# Redesigning a minibinder for Prevotella phosphoribosylanthranilate isomerase

The target is phosphoribosylanthranilate isomerase from Prevotella: MIIKRCGTRDAKNVCELMEFGINWIGFDFRLNSPNFVRQISSRAGIIPDYGSRAAALGKEIEKNGFMNESSLQRFGVFADDMPQNIVTRVVNFKLDVVQLDGEESSIMINNLRSTLDPDIHAGIKIMKTLLIRSVDDLKLAQEYEGIVDYFLFKLGNIDAGLAAIKTYKGNTHFIIGNVEQEYLDQIKNFKHPMLLGVDIDNCTDVKVAVQTLAE

The starting minibinder is: MPKWLVEMAEKIGLGKNEEFKELLKEVDELWEKVKNNPEDKEAKKKFKEFVEKLDNLFDKYLEEQ

Predicted complex (target, then binder):
């Protein structure tokens, strides 16, 4: 099961998450977020420079099991932001995935992908966040089928949300979000053919959360 | 360019730097080309390069403070 966590604002925290085996790491670019990344550049000490060092030595990054840059996926989190701002962040932070938490339309997403792939960032992925409170909310996914690479299904309520997500019949891989620490056992036992993992932004003890999900 | 970035540049005195002002203008102009013509690979390449230059200038200026 893939584990994702956002809210990283410095290189030490990125390294700590990778050491826990968290390879989907998010940077929050929403202005109202307490974790908003003010830096314009990743070189201002947010992302470790292990890949550049290994490349300079003529090596792939061969890691102890904690820091595998080839498996690292960098997410940028946006909500209803201007496309120029999104593209600028993709360039400056070498983002692998654009996560869209707003009311972004499929038309906006198609245009954004066309702008980015391949000339600015070949293979860029797009994640669309949907709030799932009931089965009716899953109808919103229809607009994005074949358009986005991932959904982030944020649960409005753990029991109702999981019951709703169980009925998802689309072809887009998803992760489950908005999960409090005490509910991780339910997520670990949840099965769906399109489920990739869990977003642990709402978990306070990251190490315990990873251990729970591994068991 | 985002308002928060321009405000940050003003706060630290970078907003008066002529190279910074020129790069901002060029990035915005390149964005209009990219937005209006998604097949323009050269404009996309230049946009990426100039965004990287702006990033480098920002970092260099902060180091000198």
């Amino acid at each position: 099961m893939i584990i994702k966590r956002c809210g990283t604002r410095d290189a030490k925290n990125v390294c700590e998450l990778m050491e826990f085996g968290i390879n989907w790491i998010g940077f929050d670019f929403r202005l109202n977020s307490p974790n908003f990344v003010r830096q314009i550049s990743s070189r201002a000490g947010i992302i470790p420079d292990y890949g550049s060092r290994a490349a300079a030595l003529g090596k792939e990054i061969e890691k102890n099991g904690f820091m595998n840059e080839s498996s690292l996926q960098r997410f940028g989190v946006f909500a209803d932001d201007m496309p120029q701002n999104i593209v600028t962040r993709v360039v400056n932070f070498k983002l692998d995935v654009v996560q869209l938490d707003g009311e972004e339309s499929s038309i906006m997403i198609n245009n954004l992908r066309s702008t980015l792939d391949p000339d600015i960032h070949a293979g860029i992925k797009i994640m669309k966040t949907l709030l799932i409170r009931s089965v009716d909310d899953l109808k919103l996914a229809q607009e994005y089928e074949g358009i986005v690479d991932y959904f982030l299904f944020k649960l409005g309520n753990i029991d109702a949300g999981l019951a709703a997500i169980k009925t998802y019949k689309g072809n887009t891989h998803f992760i489950i979000g908005n999960v409090e620490q005490e509910y991780l056992d339910q997520i670990k036992n949840f099965k769906h053919p399109m489920l990739l993992g869990v977003d642990i932004d709402n978990c306070t003890d990251v190490k315990v959360a990873v251990q729970t999900l591994a068991e | 360019m985002p308002k928060w970035l321009v405000e940050m540049a003003e706060k630290i005195g970078l907003g008066k730097n002529e190279e910074f002002k020129e790069l901002l203008k060029e990035v915005d102009e390149l964005w209009e080309k990219v937005k209006n013509n998604p097949e323009d690979k050269e404009a996309k390449k230049k946009f990426k390069e100039f965004v990287e230059k702006l990033d480098n200038l920002f970092d260099k200026y902060l180091e000198e403070q």

All structures and binding outcomes here are computational predictions, and none has been measured.

1. The first candidate is F47W, in the binder's third helix, where phenylalanine rests against target V87. With the starting design as the baseline, the replacement sharply lowers predicted affinity. No reliable bound structure emerges, perhaps because tryptophan is too bulky for this spot. F47 stays.

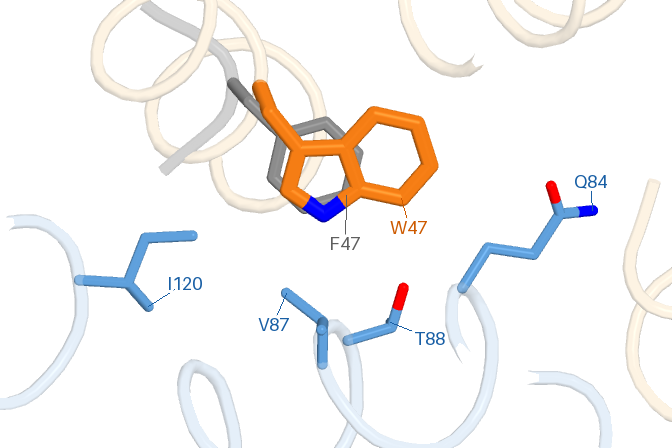
F47W is shown with the old side chain in gray, the new one in orange, and target Q84, V87, T88 and I120 in blue. These views use one predicted model apiece and draw its polar contacts as dashes; the discussion ignores those that don't recur across predictions.

2. K44N and E52V both change the third helix. Binder K44 forms a salt bridge with target D119, hydrogen-bonds to the backbone of S114 and T115, and touches I120, while binder E52 meets target V91. The prediction is much weaker binding. The candidate has no convincing placement, plausibly because asparagine lacks lysine's charge and reach, though either replacement could be responsible.

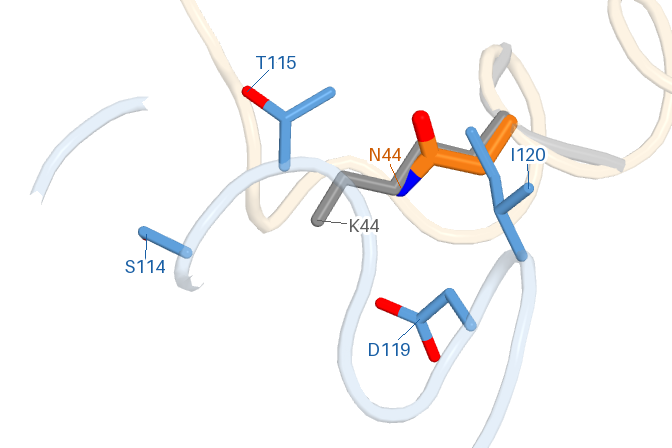
K44N is overlaid on the baseline pose, beside target S114, T115, D119 and I120.

3. F58M replaces a ring, late in the third helix, that leans on target I40. This variant gains predicted affinity and becomes the baseline. Methionine still touches I40, so the contacts alone don't explain the gain, though a flexible chain may fit the branched isoleucine better.

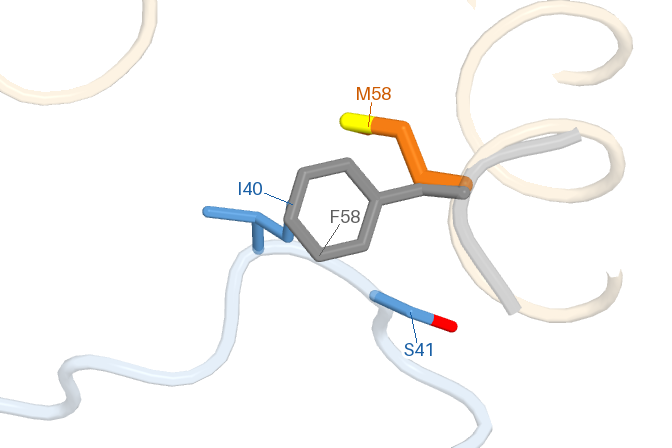
F58M sits beside target I40 and S41.

4. Next, K44S is paired with E52V, changing the lysine that reaches target D119 and the glutamate beside target V91. Together they yield a far looser predicted binder. The complex cannot be modelled with confidence. Serine cannot supply the salt bridge, but its effect is inseparable from that of E52V.

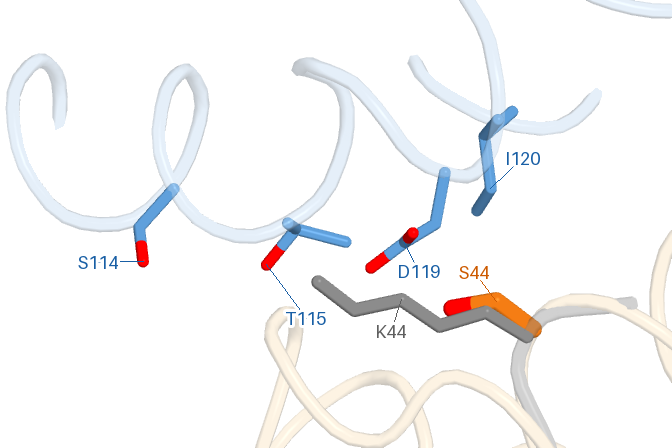
K44S is overlaid on the baseline pose, near target S114, T115, D119 and I120.

5. K48L changes a third-helix lysine that lies against target V91 and hydrogen-bonds to the backbone of I120. Swapped into the baseline, it severely impairs predicted binding. No dependable pose results. Leucine is hydrophobic but has no side-chain donor, which suggests that lysine's polar tip matters here.

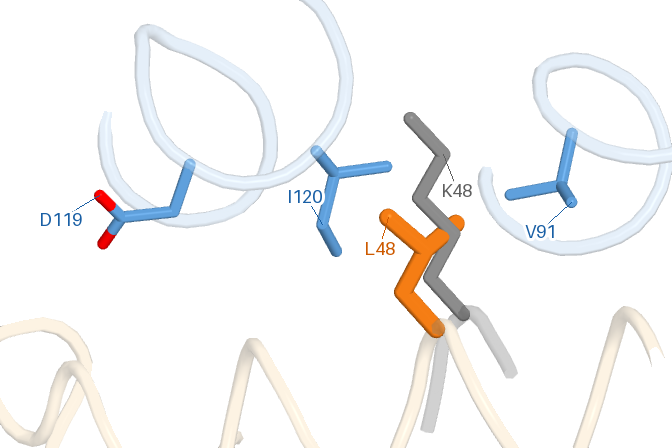
K48L appears with target V91, D119 and I120.

6. This candidate combines W31E and D55W. In the second helix, W31 covers target P83, Q84, V87 and T115. In the third, D55 touches target S41 and N92 and hydrogen-bonds to S42. Against the baseline, the pair greatly lowers predicted affinity, leaving no trustworthy structure. A charge on a largely nonpolar patch could be costly, as could a bulky ring among polar partners.

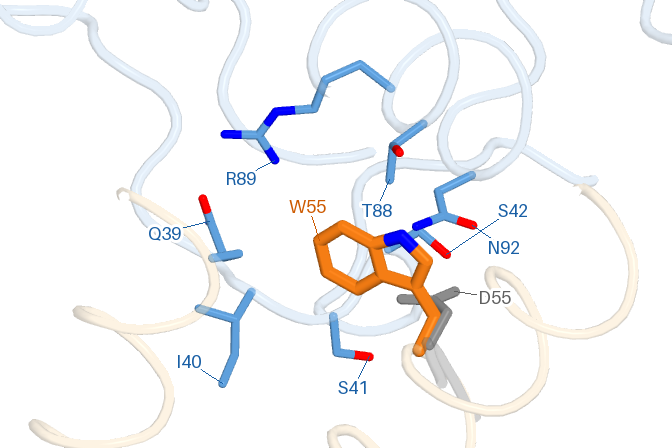
D55W is overlaid on the baseline pose, with nearby target residues including S41, S42 and N92.

7. W31Q and M58I replace the tryptophan over target P83 and V87 and the methionine against target I40. The computed verdict is greatly reduced binding, and the bound arrangement is unresolved. Glutamine probably covers the patch poorly, although the branched isoleucine could also contribute.

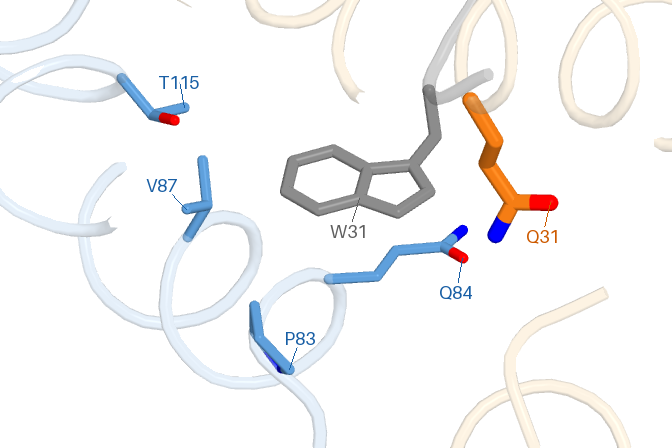
W31Q is overlaid on the baseline pose, facing target P83, Q84, V87 and T115.

8. K44Q changes only the lysine that links target D119 to the backbone of S114 and T115. The variant loses a great deal of predicted affinity and has no reliable pose. Glutamine can donate hydrogen bonds, so the likely missing ingredients are positive charge and length.

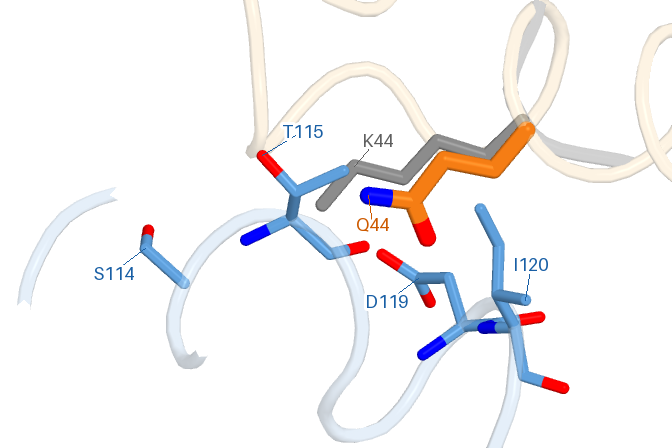
K44Q is overlaid on the baseline pose, next to target S114, T115, D119 and I120.

9. P2K replaces a proline in the binder's opening loop that touches target N85. It yields a looser predicted binder than the baseline. Lysine still meets N85, so the contacts offer no explanation, though proline's rigidity may help steady the start of the first helix.

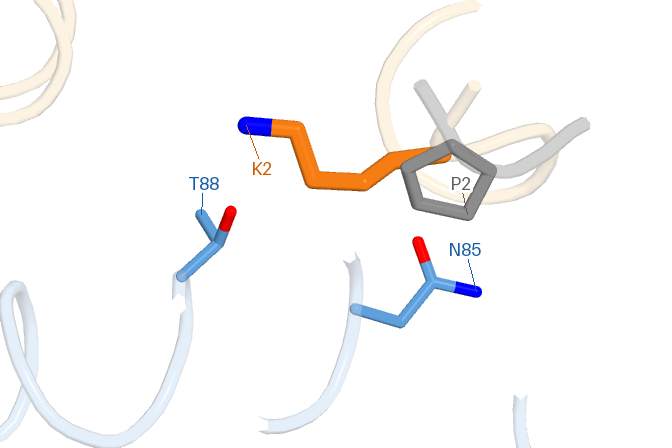
P2K is shown with target N85 and T88.

10. K44I and E52R alter the binder's partners for target D119 and V91, respectively. Introduced into the baseline, they strongly impair modelled binding. No credible complex is found. Isoleucine can make none of lysine's polar side-chain interactions, which may be explanation enough, and the share due to E52R is unknown.

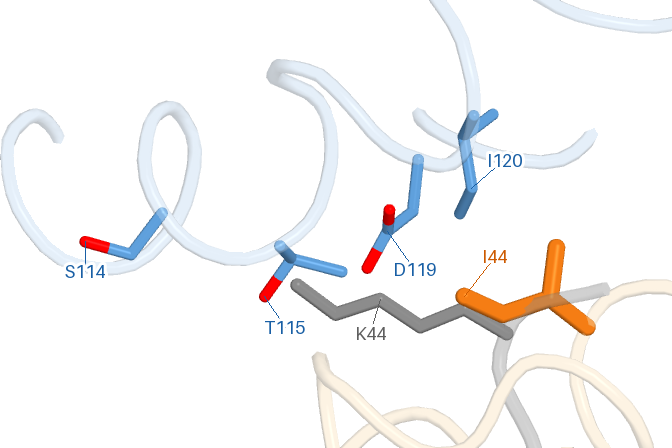
K44I faces target S114, T115, D119 and I120.

11. K44R changes the lysine at target D119, while D59Y replaces a third-helix aspartate hydrogen-bonded to target S41. Relative to the baseline, they lower predicted affinity steeply, with no clear binding mode. Arginine keeps the charge, so either its broader tip may fit poorly or tyrosine may disrupt the S41 site, or both.

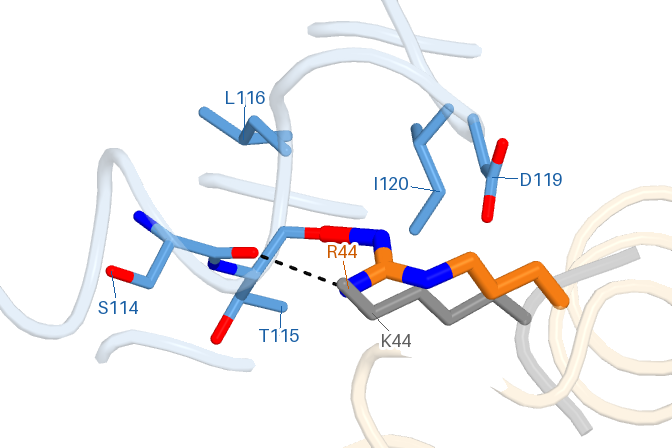
K44R appears among target S114, T115, L116, D119 and I120.

12. M8S shortens a first-helix methionine that touches target I40. The prediction is essentially unchanged binding. Serine only grazes target R38 and I40, suggesting that the methionine contact contributes little. The baseline keeps M8.

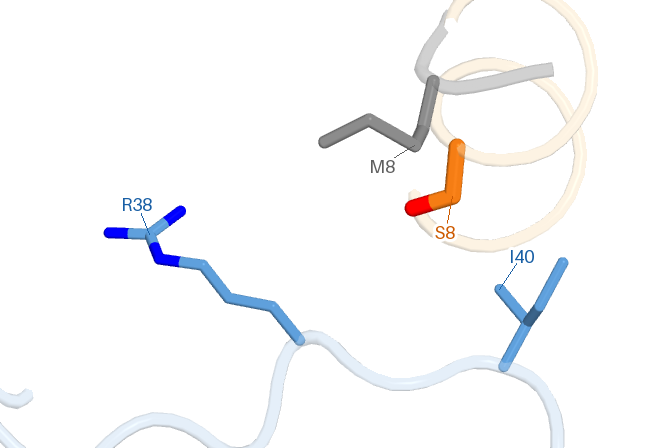
M8S is shown near target R38 and I40.

13. W31F puts a smaller aromatic ring where tryptophan spans target P83, Q84, V87 and T115. This variant loses much of its predicted affinity. Phenylalanine keeps the other partners but misses T115. Farther away, binder V51 loses target T88, and binder E52 loses target V91. The larger ring may therefore help seat the whole binder.

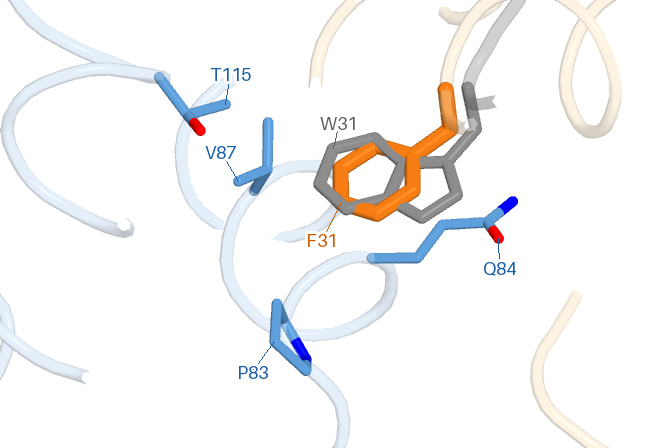
W31F faces target P83, Q84, V87 and T115.

14. M1S and K35W come together. The binder's terminal M1 only brushes target Q84, and K35, in the second helix, has no lasting target contact. The pair yields a tighter predicted binder and becomes the baseline. S1 remains peripheral, but W35 settles against target P83, N111, L112 and T115, and binder P38 now meets target S114. Burying more surface beside binder W31 is the likely benefit, although neither replacement is tested alone.

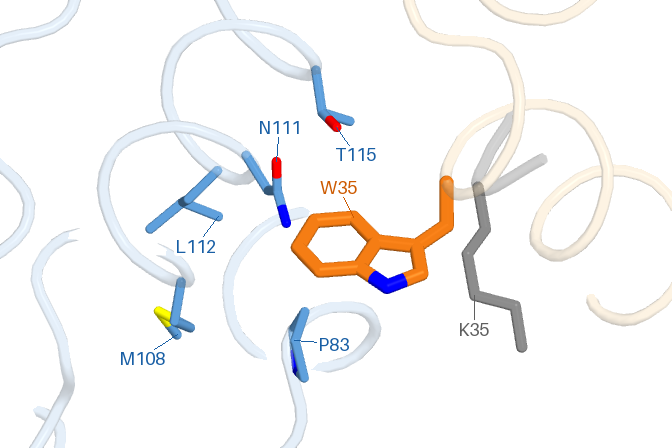
K35W is shown with target P83, M108, N111, L112 and T115.

15. W31N replaces the tryptophan on target P83, Q84, V87 and T115, now with binder W35 alongside. Swapped into the baseline, it severely impairs predicted binding, and no confident structure is obtained. Asparagine is probably too small and polar for this patch, and W35 apparently cannot compensate.

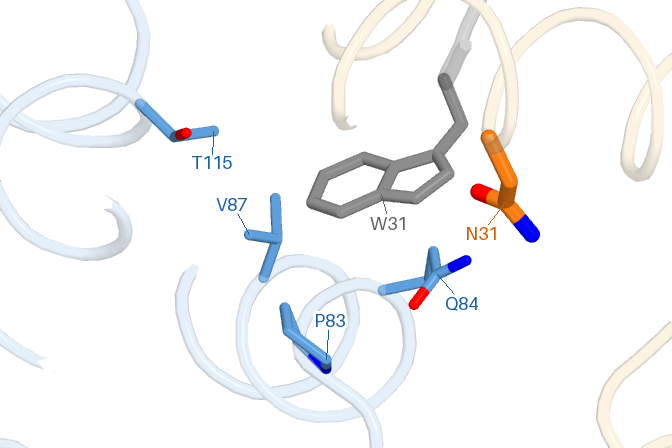
W31N appears beside target P83, Q84, V87 and T115.

16. K11E reverses the charge of a first-helix residue with no persistent target partner. It keeps predicted affinity at about the baseline level. E11 forms a salt bridge with target R38 and binder M8 picks up target Q39, but binder M58 loses target I40. These changes may offset one another, and the replacement is not carried forward.

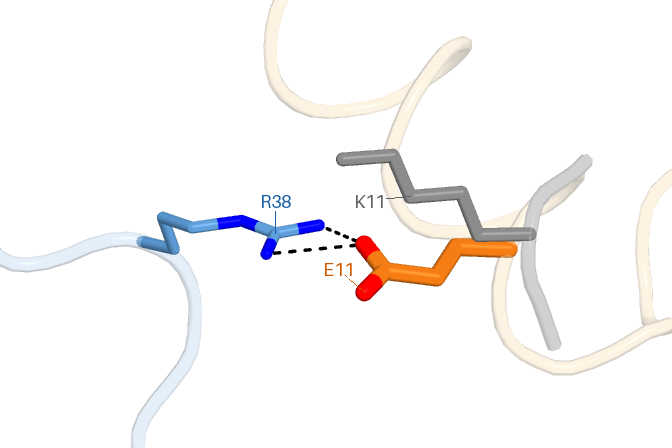
K11E is shown with target R38.

The best design is candidate 14, which carries M1S, K35W and F58M. Its interface is confidently modelled, and it is predicted to bind far better than the starting design.

Its sequence is: SPKWLVEMAEKIGLGKNEEFKELLKEVDELWEKVWNNPEDKEAKKKFKEFVEKLDNLMDKYLEEQ

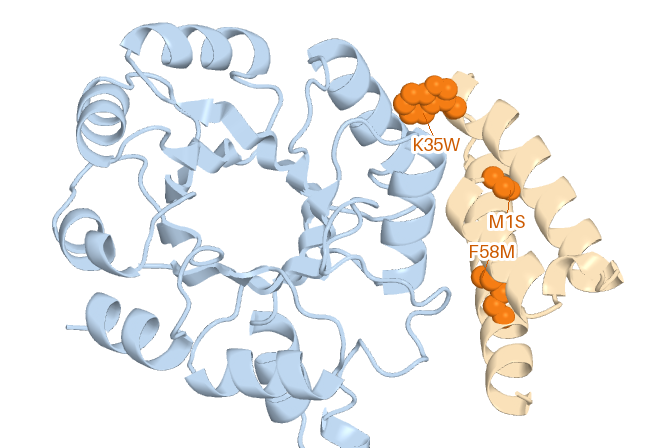
The final complex shows the target in pale blue and the binder in pale orange, with the M1S, K35W and F58M side chains as orange spheres.

So what does this target want? The predictions favor tryptophan at binder position 31, over target P83, Q84, V87 and T115. They also favor lysine at binder 44, for target D119 and the nearby backbone, phenylalanine at 47, against target V87, and lysine at 48, reaching the backbone of target I120. A single replacement at any of these positions can bring a large predicted loss.

Around that core, they favor binder P2, a flexible M58 against target I40, and W35, tested only alongside S1, extending toward target L112. Binder W4 lies against target L31, F36, I40 and R89, and binder D55 and D59 hydrogen-bond to target S41, but no candidate isolates their importance.

The predictions argue against shrinking W31, enlarging F47 or removing the charged tips of K44 and K48. They also suggest that an extra salt bridge at the edge, like the one to target R38, need not improve binding.